User: The target is a Tox-PL domain-containing protein from Streptomyces: MPPEVLGLKDRPKGHYDMVNSYDDVIRDLQARGEGSRSVMYISRPDGSAHVFNAVNTPHGVVFLDGQSGTLGVLEKNVSSIGHIPYRDGVK
The starting minibinder is: QSIANLSTDELKRLFRRLRPKPDDKIIRIIRRFLRKLGLDSSDADLVISIFEEDPEVFVELLEMIMEASGVSEEDVELFISDLESLAQ

Predicted starting complex, target first:
Amino acid sequence: MPPEVLGLKDRPKGHYDMVNSYDDVIRDLQARGEGSRSVMYISRPDGSAHVFNAVNTPHGVVFLDGQSGTLGVLEKNVSSIGHIPYRDGVK
Amino acid sequence: QSIANLSTDELKRLFRRLRPKPDDKIIRIIRRFLRKLGLDSSDADLVISIFEEDPEVFVELLEMIMEASGVSEEDVELFISDLESLAQ
């Protein structure tokens, strides 16, 4: 049975977090286990935004652009960073 | 009572009612709104694919984008009103 039957998840999946850095996302996904995933959001000072994916792989958390999953470059000049964990991993 | 003050649960109910795949008008309204919030076409398409797969994750993402973008209450009201008219 899924872990949620045992009360291991007391919050709904998909609840978003605005964070201070990409490191906050990395720590959260690591705590959620190998294979955990989030949708990333960033905003830029010019008002534009970008969404992409983060996945906790056996080799660490990687950030992937688009639906194709190509490796993304993490922009430093951002106004905000947020993410929605939508899949927990194996701890 | 402003539509823009809908709770997260109310938004999830609304988007669960919308039938994303068959109704191109709903998708066009969502894409236009996402573009207004600063997302380019490919990013908007990613968010739309999330809507099609899981409306509840989509609502969480939409709320995050709206909060971070500082979208006006008026623009949110127009967006929701357009969708409600199609959810009938």
């Amino acid at each position: 049975m899924p872990p949620e039957v045992l009360g291991l998840k007391d919050r709904p999946k998909g609840h978003y977090d605005m964070v201070n850095s990409y490191d906050d996302v990395i720590r959260d996904l690591q705590a959620r286990g190998e294979g955990s995933r989030s949708v990333m959001y960033i905003s830029r000072p010019d008002g534009s935004a970008h969404v992409f994916n983060a996945v906790n792989t056996p080799h660490g958390v990687v950030f992937l652009d688009g639906q194709s999953g190509t490796l993304g470059v993490l922009e430093k000049n951002v106004s905000s960073i947020g993410h929605i964990p939508y899949r927990d991993g194996v701890k | 009572q402003s539509i823009a003050n809908l709770s997260t649960d109310e938004l999830k109910r609304l988007f669960r009612r919308l039938r994303p795949k068959p109704d191109d008008k709903i998708i066009r309204i969502i894409r236009r709104f996402l573009r207004k919030l600063g997302l380019d076409s490919s990013d908007a398409d990613l968010v739309i694919s999330i809507f099609e797969e899981d409306p509840e994750v989509f609502v969480e993402l939409l709320e995050m984008i709206m909060e971070a973008s500082g979208v006006s209450e008026e623009d949110v009201e127009l967006f929701i009103s357009d969708l409600e008219s199609l959810a009938q």
How does it sit?

Advisor: Binder helices 3 and 4 lie across the target's strands. On helix 4, Met64 nestles among target Tyr16, Met18, Tyr41, Gly82, His83 and Ile84. On helix 3, Asp43 hydrogen-bonds to target His50 and the Val51 backbone, while the binder's Gly38 pairs backbones with target Ala49. All structures and outcomes here are predictions, not measurements, and real binding may differ.

User: Does E60D with M64Y improve binding?

Advisor: No, predicted binding is far worse. Binder Glu60 originally rests on target His15 and Ile84, near Met64 on the same helix. The variant has no reliable pose, so its contacts cannot be read.

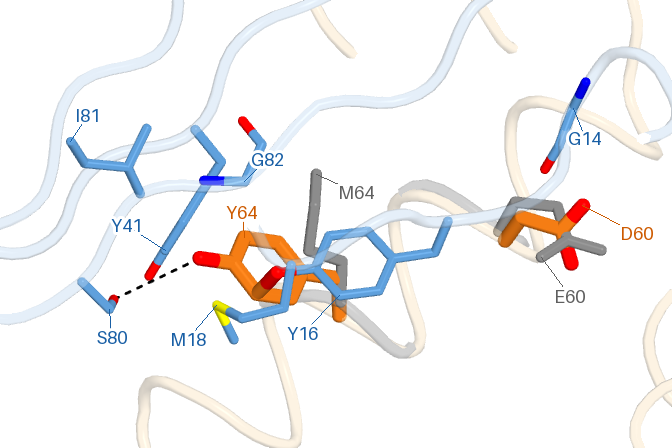
E60D and M64Y near target Tyr16, Met18 and Tyr41, with old side chains gray, new ones orange and target residues blue. These views use one predicted model apiece and draw its polar contacts as dashes; the description keeps to bonds found in a majority of the models.

User: Is M64Y alone a better binder than the baseline?

Advisor: No, it is predicted to be far poorer, again without a dependable pose. This mutation suffices to do the damage, probably because a rigid ring cannot fit where flexible methionine does.

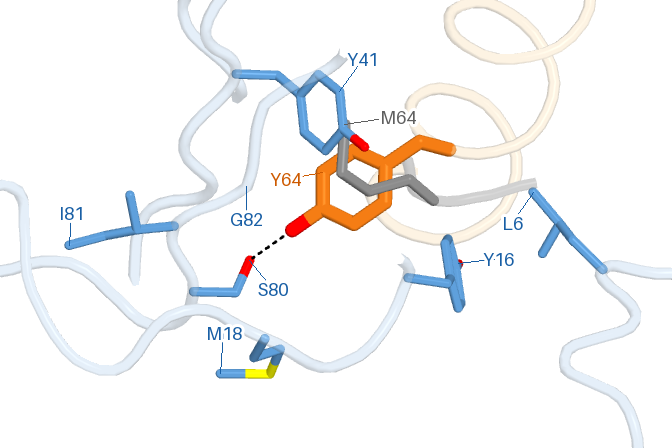
M64Y beside target Tyr16, Met18 and Tyr41.

User: How do K12Y and E60D affect the thermodynamic favourability of binding?

Advisor: It is predicted to rise. Binder Lys12 had no stable contact, whereas tyrosine hydrogen-bonds to the target's Gly14 backbone. The shorter Asp60 keeps target His15 and Ile84 and adds a salt bridge to Arg11. Either could help, and both enter the baseline.

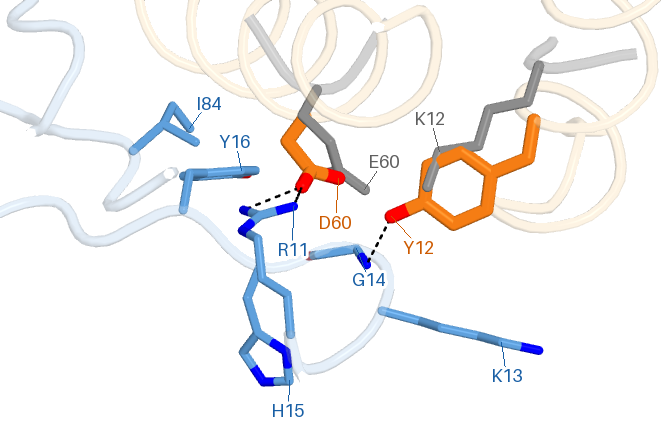
K12Y and E60D with target Arg11, Gly14, His15 and Ile84.

User: Evaluate I65M against that baseline.

Advisor: It probably outperforms it, and is kept. Both side chains lie against target Tyr41 from helix 4, so the contacts don't explain the gain. Unbranched methionine may settle more comfortably against the ring.

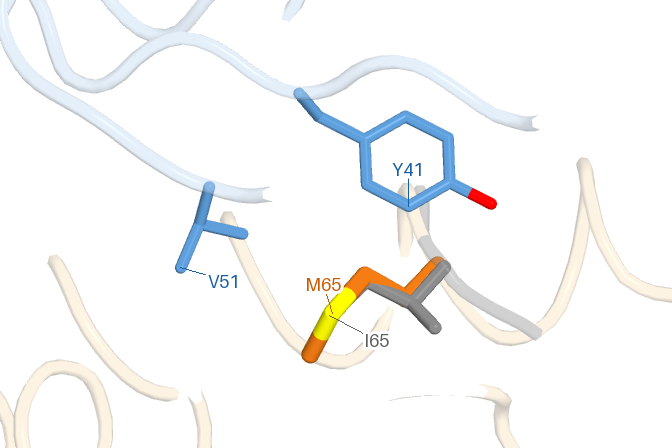
I65M near target Tyr41 and Val51.

User: With S49R and E56D, would binding suffer?

Advisor: Yes, it is expected to. On helix 3, arginine leans on target Gln67, which serine only grazed. On helix 4, aspartate loses glutamate's faint contact with target Arg11. Neither mutation can be singled out.

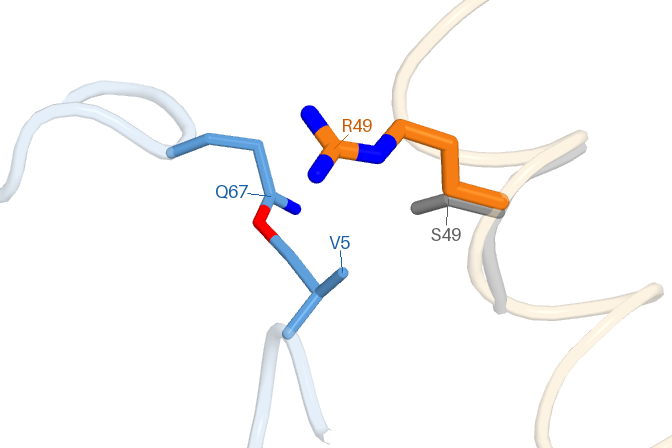
S49R near target Val5 and Gln67, with the old binder overlaid on the new pose.

User: Does P20I with D43T improve binding?

Advisor: No, it is predicted to make it far worse. Binder loop position 20 has no lasting target contact either way. Thr43 still hydrogen-bonds to target His50 but loses aspartate's bond to the Val51 backbone, and the pose shifts. That bond may matter, though losing proline could also unsettle the binder.

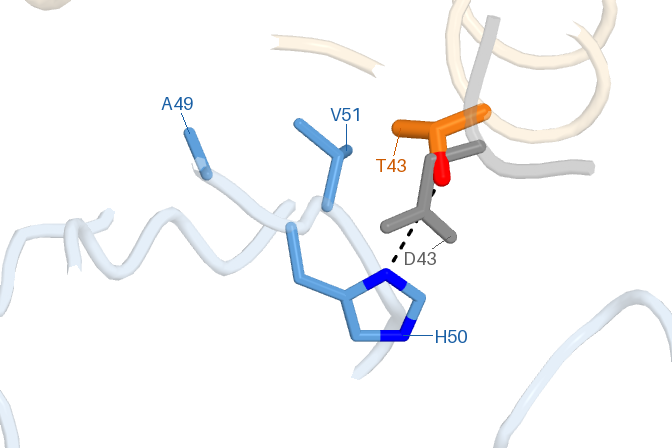
D43T with target Ala49, His50 and Val51.

User: Is the Y12R, S49R version a better binder?

Advisor: No, it is modelled as poorer. Binder Tyr12, which lies against target Lys13 in this baseline, becomes an arginine hydrogen-bonded to target His15. Arg49 finds no steady partner, the pose moves, and binder Leu46 leaves target Gln67. Both steps containing S49R do worse, though neither isolates it.

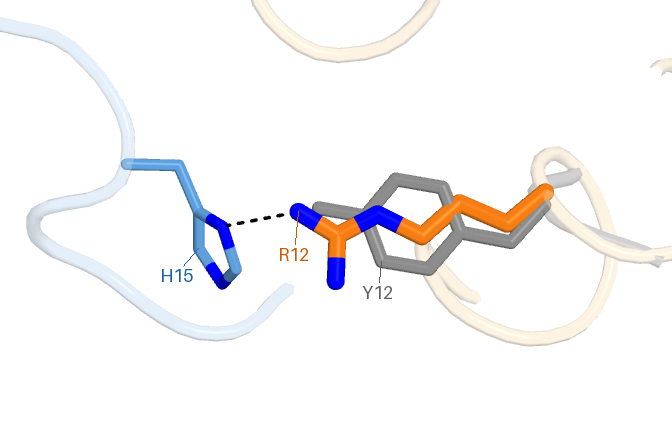
Y12R near target His15, with the old binder overlaid on the new pose.

User: What do L39F and E67L do to the favourability of binding?

Advisor: It drops sharply in the prediction. In the binder's loop, Phe39 keeps leucine's contacts with target Ala49, His50 and Val51 and adds Tyr41. Leu67 cannot make glutamate's hydrogen bond to target Tyr16 and touches Pro2 instead. The pose shifts and binder Asp43 loses the target's Val51 backbone, so the extra packing may come at the expense of polar anchors.

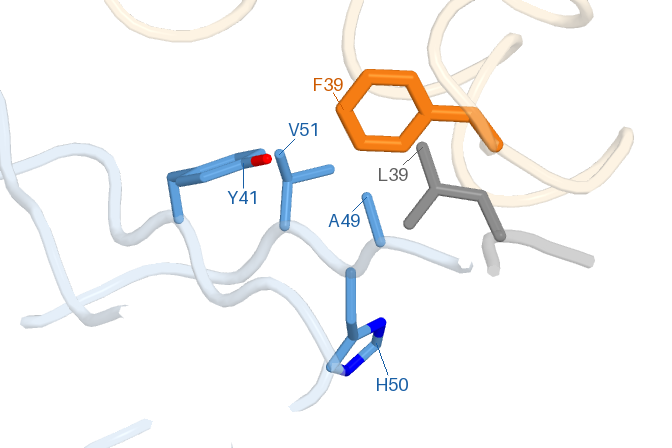
L39F with target Tyr41, Ala49, His50 and Val51.

User: Evaluate V47L with V57Y.

Advisor: The pair probably underperforms the baseline by a wide margin. Binder position 47 stays on target Val51. Tyr57 extends beyond valine's partner, target Tyr86, to Arg11, Val39 and Ile84, hydrogen-bonding to the Ile84 backbone. However, binder Ile50 leaves target Val39 and binder Leu46 leaves target Gln67, suggesting that added bulk displaces helix 3.

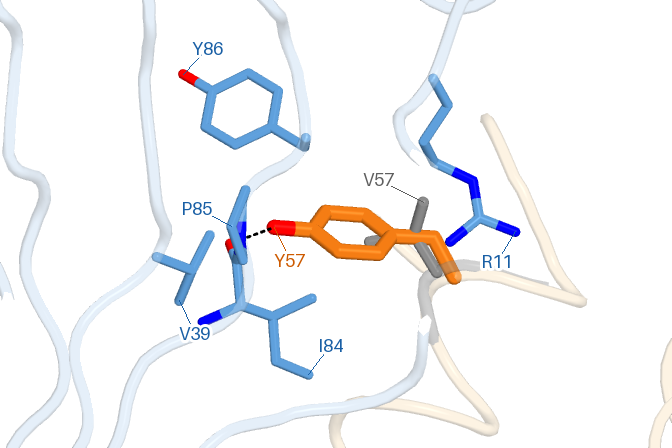
V57Y with target Arg11, Val39, Ile84 and Tyr86, with the old binder overlaid on the new pose.

User: Would binding suffer with A68M?

Advisor: Yes, badly, according to the prediction. On helix 4, methionine keeps alanine's contact with target Tyr41 and adds Met18, while binder Tyr12 loses target Lys13. A long nonpolar side chain seems to suit this spot poorly.

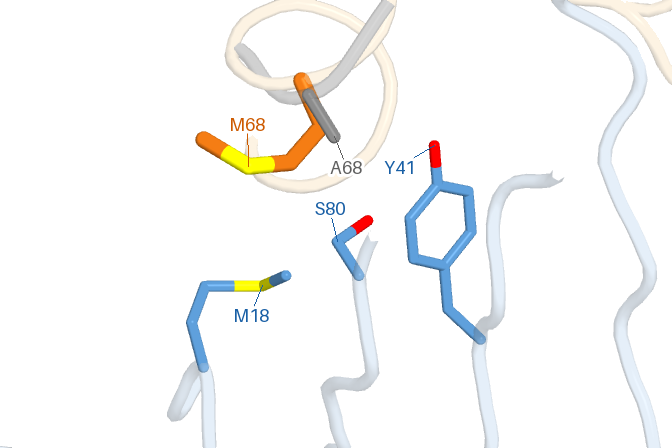
A68M near target Met18, Tyr41 and Ser80.

User: Does V57L with D60E improve binding?

Advisor: No, computed binding is worse. Binder Leu57 adds target Val39 and Ile84 to Tyr86, and Glu60 keeps target Ile84 while hydrogen-bonding to the Gly14 backbone. These added contacts don't explain the decline.

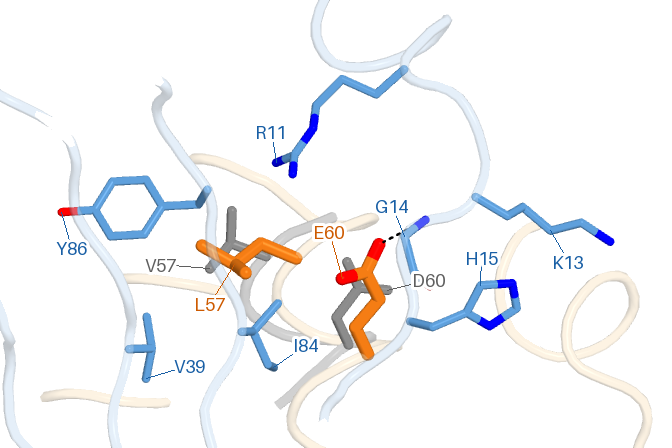
V57L and D60E with target Gly14, Val39, Ile84 and Tyr86.

User: Is the G38L, L61F version a better binder?

Advisor: No, it is predicted to be much poorer, with no trustworthy pose. Glycine may permit a loop shape needed for pairing with target Ala49, and phenylalanine may crowd target Val39 and Ile84, where binder Leu61 sits. Either could be responsible.

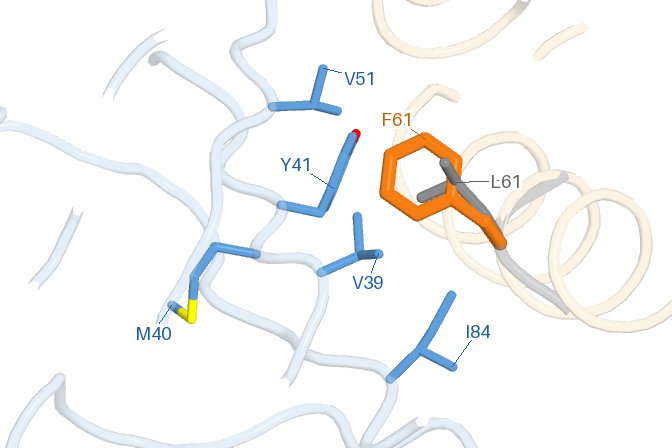
L61F near target Val39 and Ile84, with the variant overlaid on the earlier pose.

User: How do E56Q and L61K affect the favourability of binding?

Advisor: The predicted fall is steep, and no clear pose emerges. Binder Glu56 only brushed target Arg11. Lys61 is the likelier cause, since it would put a charge against nonpolar target Val39 and Ile84, but it isn't tested alone.

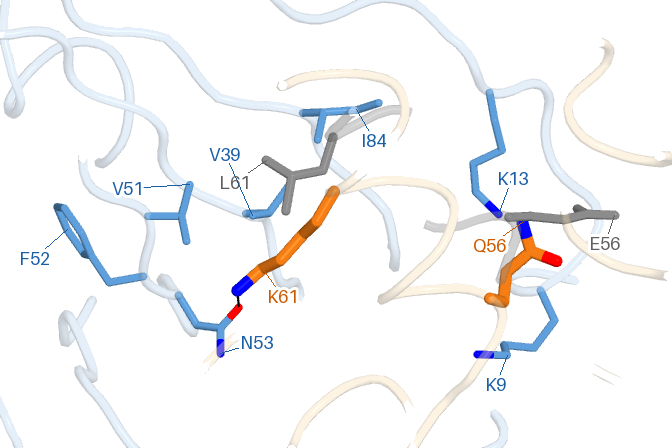
E56Q and L61K near target Lys13, Val39 and Ile84.

User: Evaluate L39Y with L46T.

Advisor: It probably falls far below the baseline, and its placement is uncertain. Binder Leu39 covered target Ala49, His50 and Val51, and binder Leu46 touched target Val51 and Gln67. A bulky ring and a small polar residue could each spoil that packing.

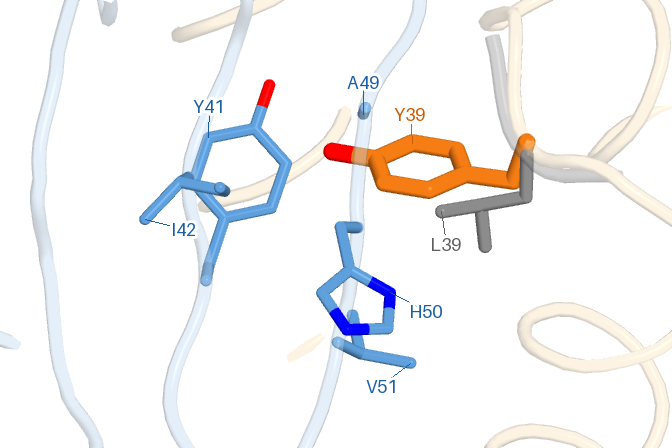
L39Y near target Ala49, His50 and Val51, with the variant overlaid on the earlier pose.

User: With D9E and A68D, would binding suffer?

Advisor: No, it is predicted to improve, and both join the baseline. On helix 1, Glu9 gives up aspartate's slight touch on target Lys13. Where alanine only touched target Tyr41, Asp68 also meets Met18 and hydrogen-bonds to Tyr41, Ser43 and Ser80. A short carboxylate among these hydroxyls plausibly explains the gain, although the mutations come together.

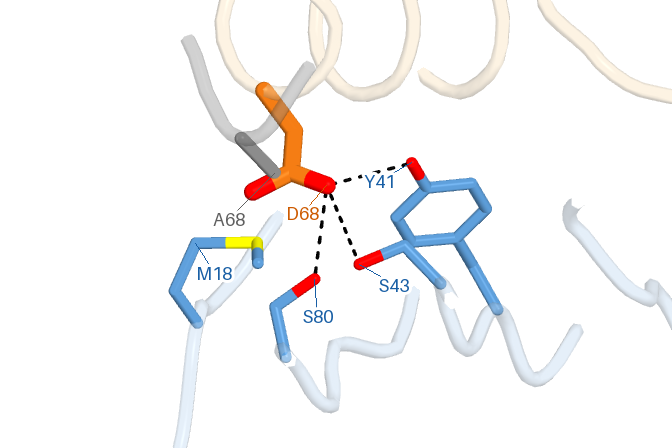
A68D with target Met18, Tyr41, Ser43 and Ser80.

User: Does V47L alone improve binding?

Advisor: No, it is predicted to be far worse. Leucine still touches target Val51, as valine did, but binder Met64 loses target His83. The longer side chain may disturb how the helices sit together, which could also account for the earlier result with V57Y.

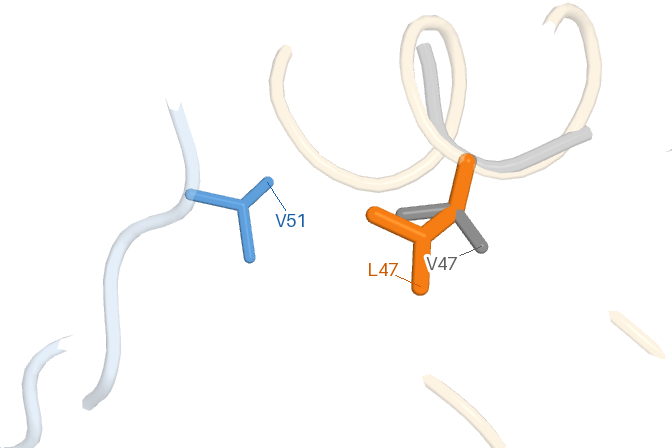
V47L beside target Val51.

User: Is the T8E, D68M version a better binder?

Advisor: No, it is expected to be far poorer. Binder Glu8 just grazes target Lys13, where threonine had no stable contact. Met68 touches target Met18, Tyr41, Ser80 and Ile81 but forfeits aspartate's hydrogen bonds, the likely cost.

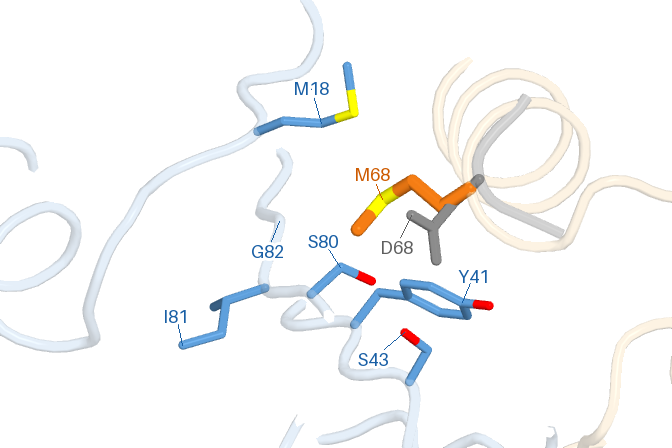
D68M with target Met18, Tyr41, Ser43, Ser80 and Ile81.

User: How do Y12R and D68M affect the favourability of binding?

Advisor: It is computed to fall sharply. Binder Tyr12, now packed against and hydrogen-bonded to target His15, gives way to an arginine with no steady contact. Met68 again trades hydrogen bonds for packing. Both may contribute, but methionine here fares badly in every variant carrying it.

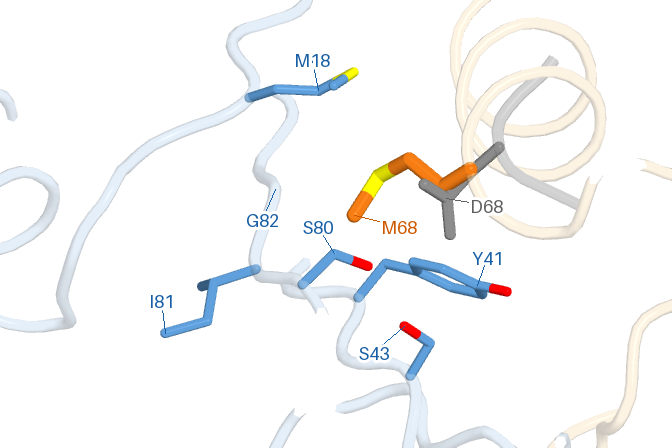
D68M with target Met18, Tyr41, Ser43 and Ser80.

User: Which design is best overall, and what does this target want?

Advisor: The best carries D9E, K12Y, E60D, I65M and A68D, and is predicted to bind far better than the start, with a confidently modelled interface: QSIANLSTEELYRLFRRLRPKPDDKIIRIIRRFLRKLGLDSSDADLVISIFEEDPEVFVDLLEMMMEDSGVSEEDVELFISDLESLAQ

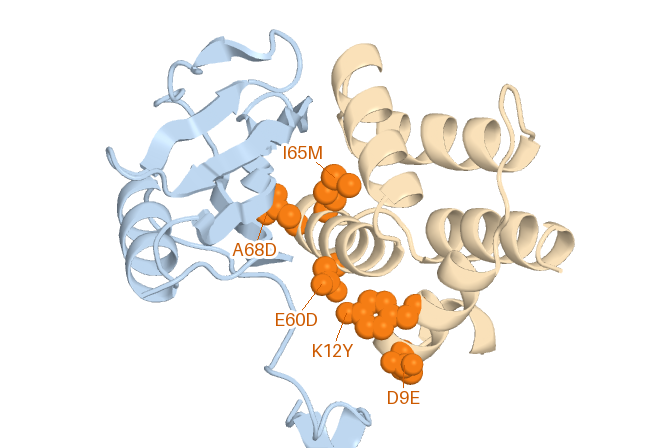
The final complex, with the target pale blue, the binder pale orange and side chains that differ from the start as orange spheres.

The predictions favor a snug, non-aromatic core on the binder: Met64 between target Tyr16, Tyr41 and Ile84, Met65 on target Tyr41, and Val47 on target Val51. With less direct evidence, they support keeping binder Leu39 and Leu46 along target residues 49 to 51, Leu61 on target Val39 and Ile84, and Val57 on target Tyr86.

Around that core, they favor well-matched polar groups: binder Asp68 among the hydroxyls of target Tyr41, Ser43 and Ser80, binder Tyr12 and Asp60 at target His15, and binder Glu67 at target Tyr16. Binder Gly38 and Asp43 hold the backbone of the target's strand.

They disfavor tyrosine at binder position 64, leucine at 47 and methionine at 68, and, from paired mutations only, rings at 39 or 61, a charge at 61 and arginine at 49. Larger side chains that merely touch more of the target often lower predicted binding.